# A nanobody against a putative prophage integrase

A phenylalanine projects from a helix in the middle of this binding site, with a methionine one turn along and a short strand nearby. The target is the putative integrase of prophage CP-933C from Xenorhabdus bovienii, possibly just one domain of it. All structures and binding effects here are computed rather than measured, so they may be mistaken.

Target sequence: MAAELNKLSDKKLKALHGKERNVIEFFADGAGLSAKASKVGGISWVFTYRLDGKKLNRLTIGRYPDMPLKQARETRDKCRNWLSSGKDPKLQFNLAMQESLKPVTVKDSIEYWVMYSIR

Starting nanobody: QVQLQESGGGLVQAGGSLRLSCAASGSTLSNYAVGWYRQAPGKEREFVAGIVFEELTYYADSVKGRFTISRDNDTVYLQMNSLKPEDTAVYYCAAVDVRHLLSGSSLSYWGQGTQVTVSS

Structure prediction before any mutation:
């Protein structure tokens, strides 16, 4: 398992990016992360997992090079951590987004006002 | 500093459609999780739809099946179909950098809002 981690490199991704091919190909990085190379040479990041041994789940989490390899790996590692605790990454991303985007409260308004008043 | 700008609001008859857009000034939204929120007069601001990454989407129960959130590199869209008078509100987009989202130490950005009015 550990010997199959971090198999991709920036050099390999650069060589794959923009290259046309006859079939869609997946290039594994390890622990569920793969680079999906489209027929027209687009590269997308795919995270594949099972929750509690159930149906296979797949998330397309970004595109190379806008999302670099390091960020794709950090996202994978966070998802693996959730999975180790029995938590569904799809649900966890929703919770995290809504927590970060909570409507303004009195406390939040004070922090916002102070931050923009310094301008 | 990211500044968000909504567009596409307006007046529409019940059963009609509108498409809202959210774009960042001088930047792209490609590395952001983006949500749409709405606030009707006298009510609290409420979640409508969100998108994380390319295609991980979420919807409030009240809009599921009628609204679709989508994105390209520069812009996030909210397609609103089968509009009802209760959809009348100011619609806001909000964004947080995905890296900051995962770390729990994040600065979110909000647009100024666009009015959507659905007449019966």
């Amino acid at each position: 398992m550990a010997a199959e981690l971090n198999k991709l490199s920036d050099k390999k991704l650069k060589a794959l990016h923009g290259k046309e091919r006859n079939v869609i190909e997946f290039f594994a990085d390890g622990a569920g992360l793969s680079a999906k190379a489209s027929k027209v040479g687009g590269i997308s990041w795919v995270f594949t997992y099972r929750l509690d041994g159930k149906k296979l789940n797949r998330l397309t989490i970004g595109r190379y090079p806008d999302m670099p390899l390091k960020q794709a790996r950090e996202t994978r590692d966070k998802c693996r951590n959730w999975l180790s605790s029995g938590k569904d990454p799809k649900l966890q991303f929703n919770l995290a987004m809504q927590e970060s985007l909570k409507p303004v409260t009195v406390k939040d308004s004070i922090e916002y006002w102070v931050m923009y008043s310094i301008r | 500093q990211v500044q968000l700008q909504e567009s596409g609001g307006g007046l529409v008859q019940a059963g009609g459609s509108l498409r809202l857009s959210c774009a960042a000034s001088g930047s792209t939204l490609s590395n952001y999780a983006v949500g749409w929120y709405r606030q009707a007069p006298g009510k609290e601001r409420e979640f409508v739809a969100g998108i994380v990454f390319e295609e991980l989407t979420y919807y409030a129960d009240s809009v599921k099946g009628r609204f679709t959130i989508s994105r390209d590199n520069d812009t996030v869209y909210l397609q609103m179909n089968s509009l009802k008078p209760e959809d009348t509100a100011v619609y806001y987009c909000a964004a947080v950098d995905v890296r900051h989202l995962l770390s729990g130490s994040s600065l979110s950005y909000w647009g100024q809002g666009t009015q959507v009015t659905v007449s019966s």

Numbering runs sequentially along each chain, without an antibody scheme. The binder's CDR2 loop meets the target's strand around T60 and reaches helical F93, while CDR3 and the framework gather around target M97 and L101.

## E55P

Binder E55, in CDR2, hydrogen-bonds to target T60. In the E55P variant, the predicted hold on the target is weaker. Proline rests against target L59, but the hydrogen bond goes, as does the salt bridge from neighbouring E54 to target R63. The rigid ring may distort the loop.

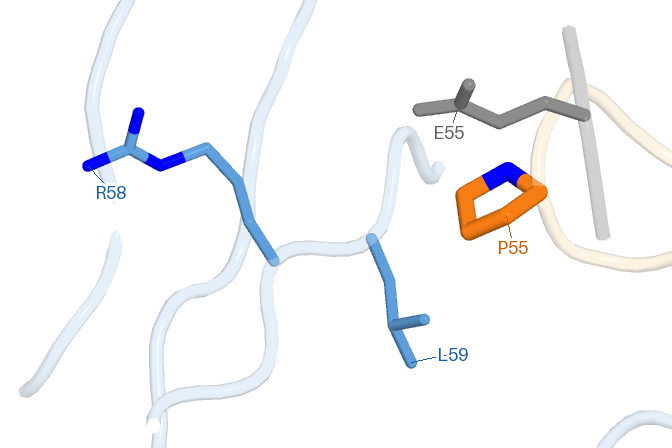
E55P near target R58 and L59, with the old binder laid onto the new pose: old side chain gray, new one orange, target residues blue. In every panel, a dashed line is a polar contact in that particular model; the description keeps to bonds found in a majority of the models.

## E55G, Y58R and L102F

Besides E55, this candidate replaces CDR2's Y58, which hydrogen-bonds to the target backbone at K90 and N94, and CDR3's L102, which touches target K78, W82 and F93. The modelled complex appears less stable than the best design so far. The pose shifts and phenylalanine adds target A96, but glycine makes no steady contact and arginine keeps only N94. The lost hydrogen bonds plausibly matter.

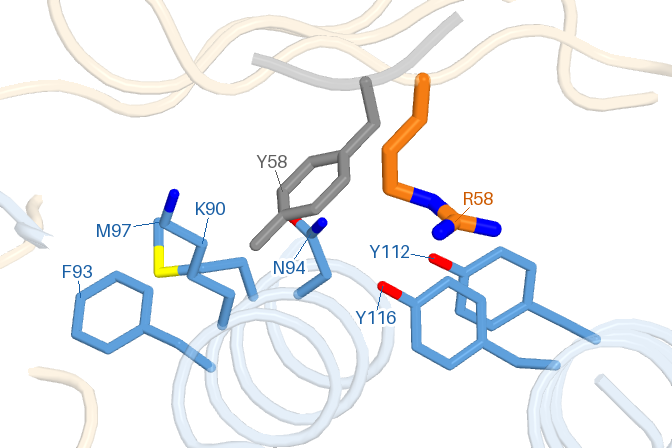
Y58R with target K90, F93, N94 and M97.

## R99M

Binder R99, in CDR3, lies against target Q71. As I read the prediction, R99M is a gain for binding, and it carries forward. Methionine keeps Q71 and adds E74, while binder N31 gains a hydrogen bond to the backbone of target D66. Arginine had no salt bridge here, so an uncharged, flexible chain may simply fit the helix better.

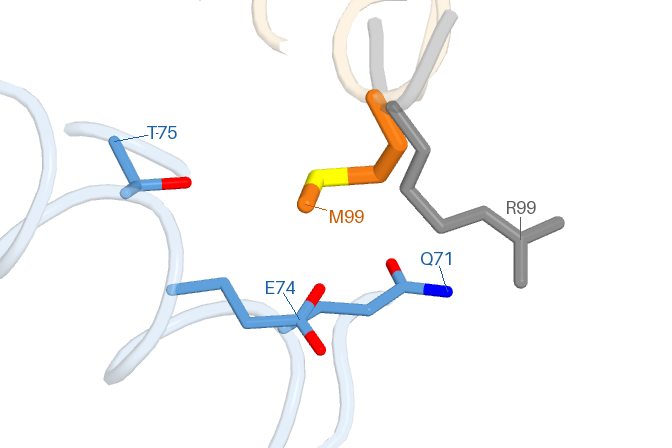
R99M with target Q71, E74 and T75.

## S108A

Binder S108, in CDR3, only grazes target S100 and L101. The computed verdict is a roughly equivalent binder, and serine stays. Alanine settles against target L101, probably too small a contact to matter.

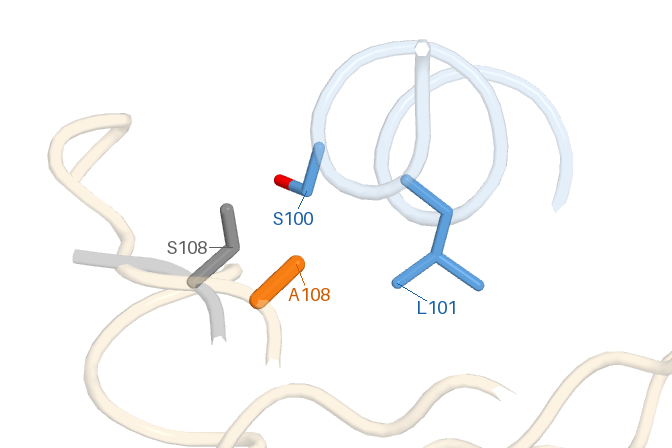
S108A with target S100 and L101.

## S30F and A33D

In CDR1, S30 brushes target D66 and A33 sits against target M97. With both substitutions, the predicted hold is far weaker. No reliable pose emerges, so the new contacts are unknown. Burying aspartate's charge against methionine could be costly, but phenylalanine's bulk may also contribute.

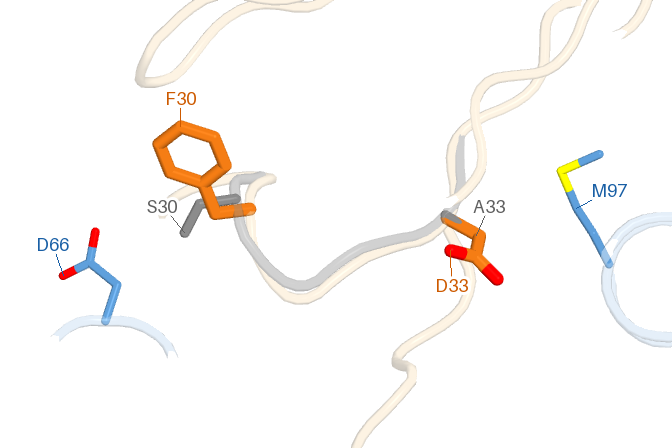
S30F and A33D laid onto the earlier design's pose, near target D66 and M97.

## N31W, V96T and L107R

CDR1's N31 bonds to the backbone of target D66. In CDR3, V96 touches target S100 and L101, while L107 has no steady partner. Carrying these substitutions, the modelled complex appears less stable. Tryptophan trades the hydrogen bond for contact with D66 and M67, threonine keeps valine's partners, and arginine finds none. Binder M99 also leaves target E74, and no single cause stands out.

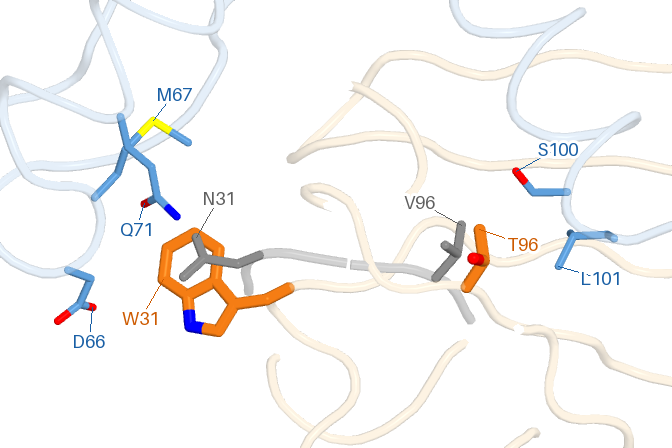
N31W and V96T with target D66, M67, S100 and L101.

## I51L and F53S

In CDR2, I51 barely reaches target M97, while F53 nestles among target I61, T75 and F93. I read this pair as a large predicted loss. The pose moves, leucine stays peripheral, and serine hydrogen-bonds to the backbone of target T60. Emptying a largely hydrophobic pocket is the likelier cause, although F53S is not tested alone.

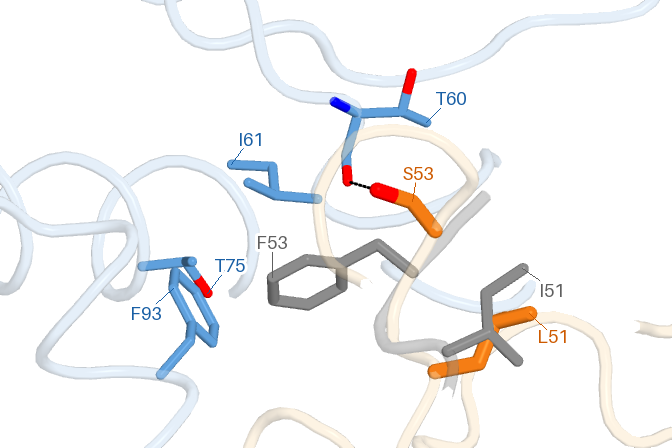
F53S and I51L with target T60, I61, T75 and F93.

## V96L and S106I

Binder V96 rests on target S100 and L101, and CDR3's S106 skims S100. The computed verdict is an impaired binder. Both new side chains hardly meet the target, and binder A33 loses target M97. Leucine branches farther from the backbone than valine and may fit less snugly.

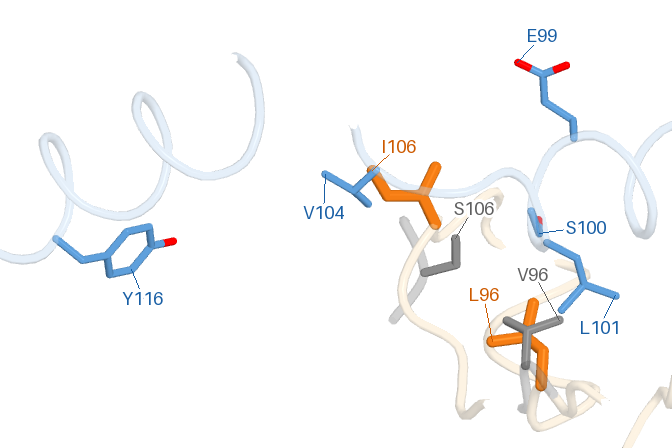
V96L and S106I near target E99, S100 and L101.

## G50S, L101R and S106Y

CDR2's G50 grazes target M97, the binder's own L101 in CDR3 covers target A96 and M97, and S106 skims target S100. This variant's predicted hold is weaker. Serine bonds to target Q98, arginine forms a salt bridge with E99, and tyrosine touches E99 too. However, the pose shifts and binder F47 and V52 leave M97, suggesting that the new polar contacts do not repay the lost packing.

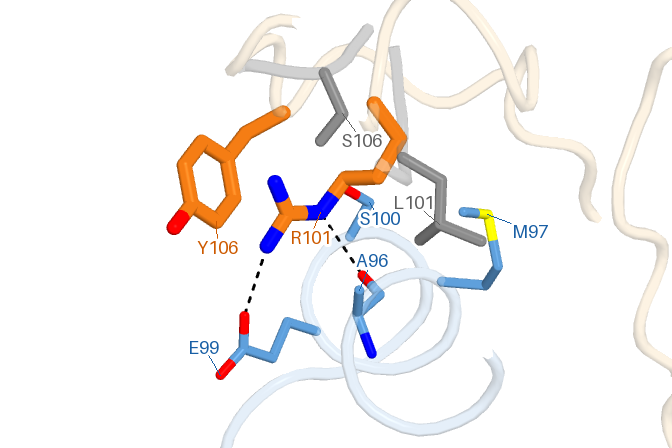
L101R and S106Y near target A96, M97, E99 and S100, with the old binder laid onto the new pose.

## V96Y

Here V96, against target S100 and L101, changes alone. Carrying V96Y, the modelled complex appears less stable. Tyrosine hydrogen-bonds to S100 but loses target L101, and binder Y58 and L101 both leave target M97. The ring is probably too large for this space.

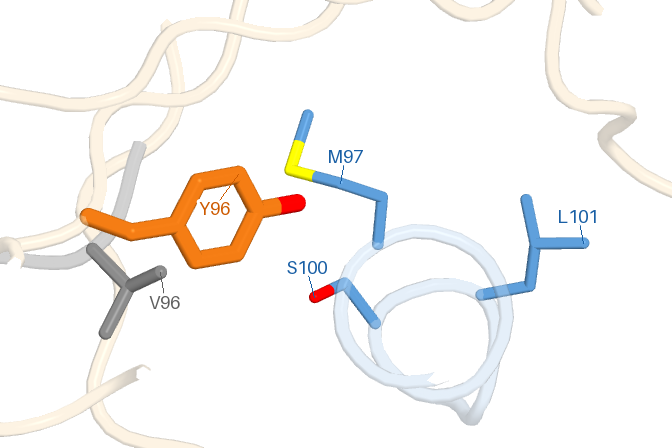
V96Y with target M97, S100 and L101.

## G35R, A95W and L107S

CDR1's G35 and CDR3's A95 lightly touch target L101, while binder L107 has no steady contact. To my eye, the prediction is a large loss. Arginine reaches target M97 and bonds to S100, but tryptophan and serine find no lasting partner. The pose shifts, plausibly because two bulky side chains crowd positions that held tiny ones.

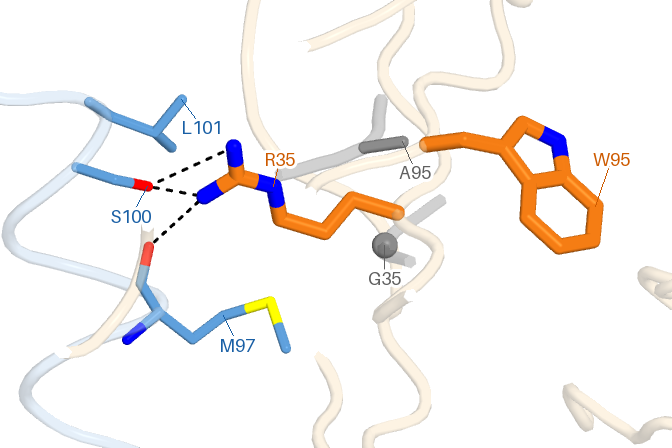
G35R and A95W with target M97, S100 and L101.

## A94L

Binder A94, at the base of CDR3, sits against target L101. The computed verdict is a poorer binder. Leucine loses that contact and only brushes M97 and S100, while framework F47 loses target M97 and Q98. Extra bulk seems to wedge the surfaces apart.

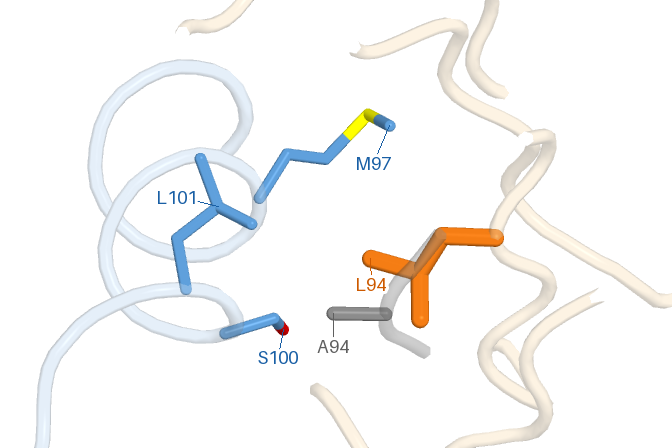
A94L with target M97, S100 and L101.

## E54I, V96I and L102E

CDR2's E54 touches target T60 and forms a salt bridge with R63. Binder V96 meets target S100 and L101, and L102 now lies on T75, K78 and F93. In this variant the predicted hold is stronger, and all three substitutions carry forward.

In a shifted pose, I54 lies along target T60, G62 and R63, I96 meets M97 and S100, and E102 pairs with K78. Isoleucine generally suits strands, and glutamate complements lysine, but the credit cannot be divided.

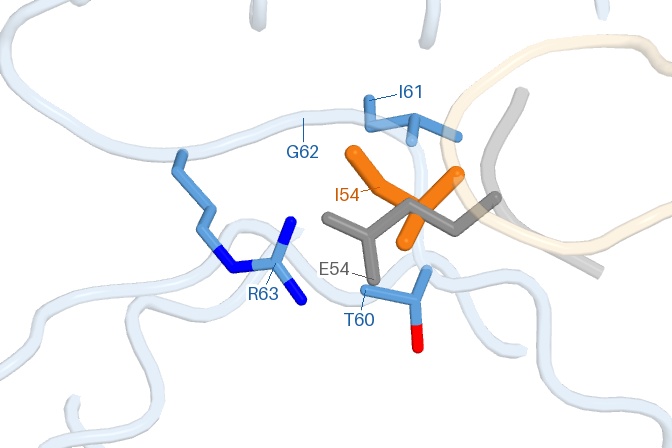
E54I with target T60, I61, G62 and R63.

## I54Q, Y58D and I96L

Binder I54 covers target T60, G62 and R63, Y58 bonds to K90's backbone and touches F93 and N94, and I96 meets M97 and S100. With these substitutions, the modelled complex appears far less stable. Glutamine keeps only T60, aspartate swaps tyrosine's contacts for a bond to Q98, and leucine scarcely touches the target. Losing packing in three places probably adds up.

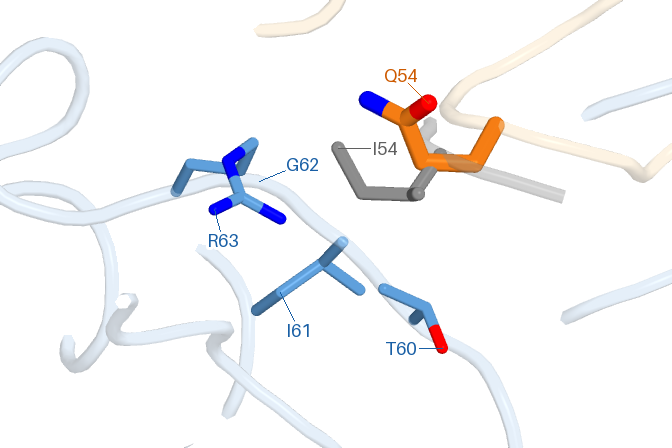
I54Q with target T60, I61, G62 and R63.

## E102D

Binder E102 forms a salt bridge with target K78. I see E102D as making little predicted difference, and glutamate stays. The shorter aspartate keeps the bridge, suggesting that charge matters more than reach.

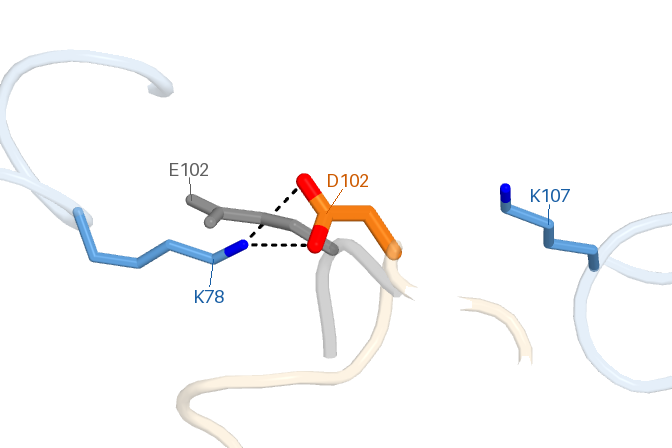
E102D with target K78 and K107.

## S103I and L107F

Neither S103 nor L107, both in CDR3, has a steady target contact. The computed verdict is an improved binder, and both substitutions are kept. Isoleucine lies against target L95 and E99, and phenylalanine takes over M97 and S100 from binder I96. The backbone at binder M99 and L101 also gains hydrogen bonds to target K78. Together, the pair seems to seat the loop along more of the helix.

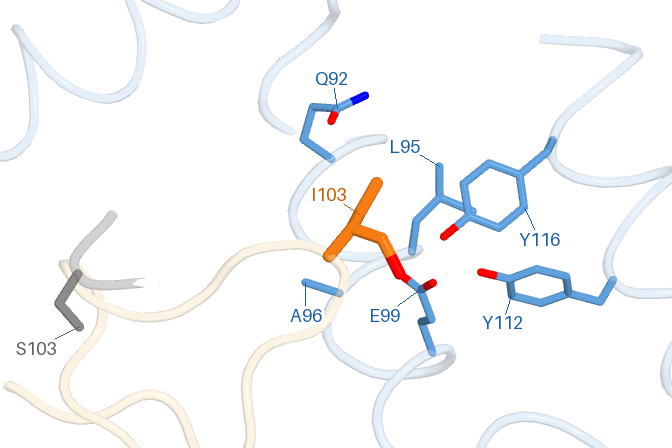
S103I near target L95, A96 and E99, with the old binder laid onto the new pose.

## Y58W

Binder Y58 bonds to the backbone of target K90 and touches F93 and N94. With Y58W, the predicted hold is weaker. Tryptophan adds M97 but loses that bond, and the backbone pairing between binder I54 and target T60 disappears. Tyrosine's hydroxyl may help position CDR2.

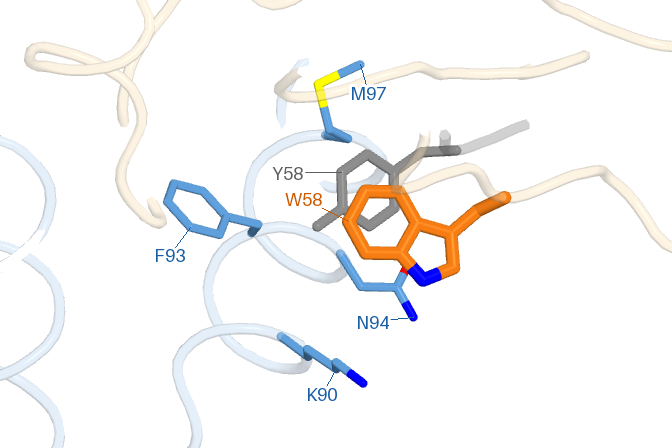
Y58W with target K90, F93, N94 and M97.

## What this target wants

The best design overall carries E54I, V96I, R99M, L102E, S103I and L107F. It is predicted to bind far better than the start, with a confidently modelled interface.

Final sequence: QVQLQESGGGLVQAGGSLRLSCAASGSTLSNYAVGWYRQAPGKEREFVAGIVFIELTYYADSVKGRFTISRDNDTVYLQMNSLKPEDTAVYYCAAIDVMHLEIGSSFSYWGQGTQVTVSS

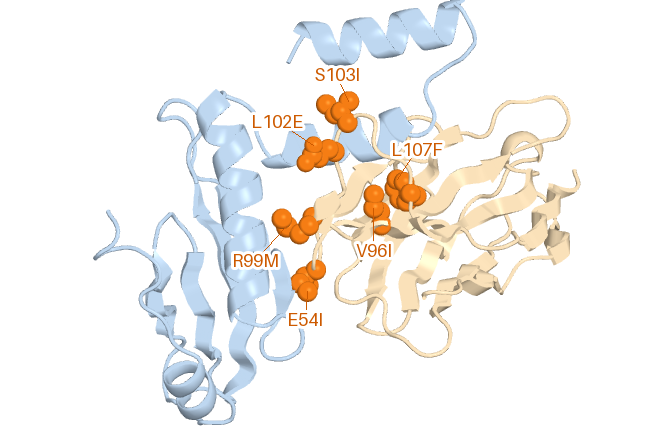
The final complex, with the target pale blue, the binder pale orange and side chains that differ from the start as orange spheres.

The predictions favor hydrophobic cover for target F93 and M97, supplied by binder F47, V52, F53, L101 and F107. In CDR2 they favor an aromatic ring at 53, isoleucine at 54 along the target strand, glutamate at 55, and tyrosine at 58 bonding to the backbone of target K90. In CDR3 they favor methionine at 99, either acidic residue at 102 facing target K78, and hydrophobic side chains at 103 and 107. Several of these preferences rest on substitutions made together.

They favor keeping binder positions 33, 35, 94 and 95 small, with valine or isoleucine at 96. Avoid bulk there, and avoid trading the packing around target F93 and M97 for an extra hydrogen bond or salt bridge.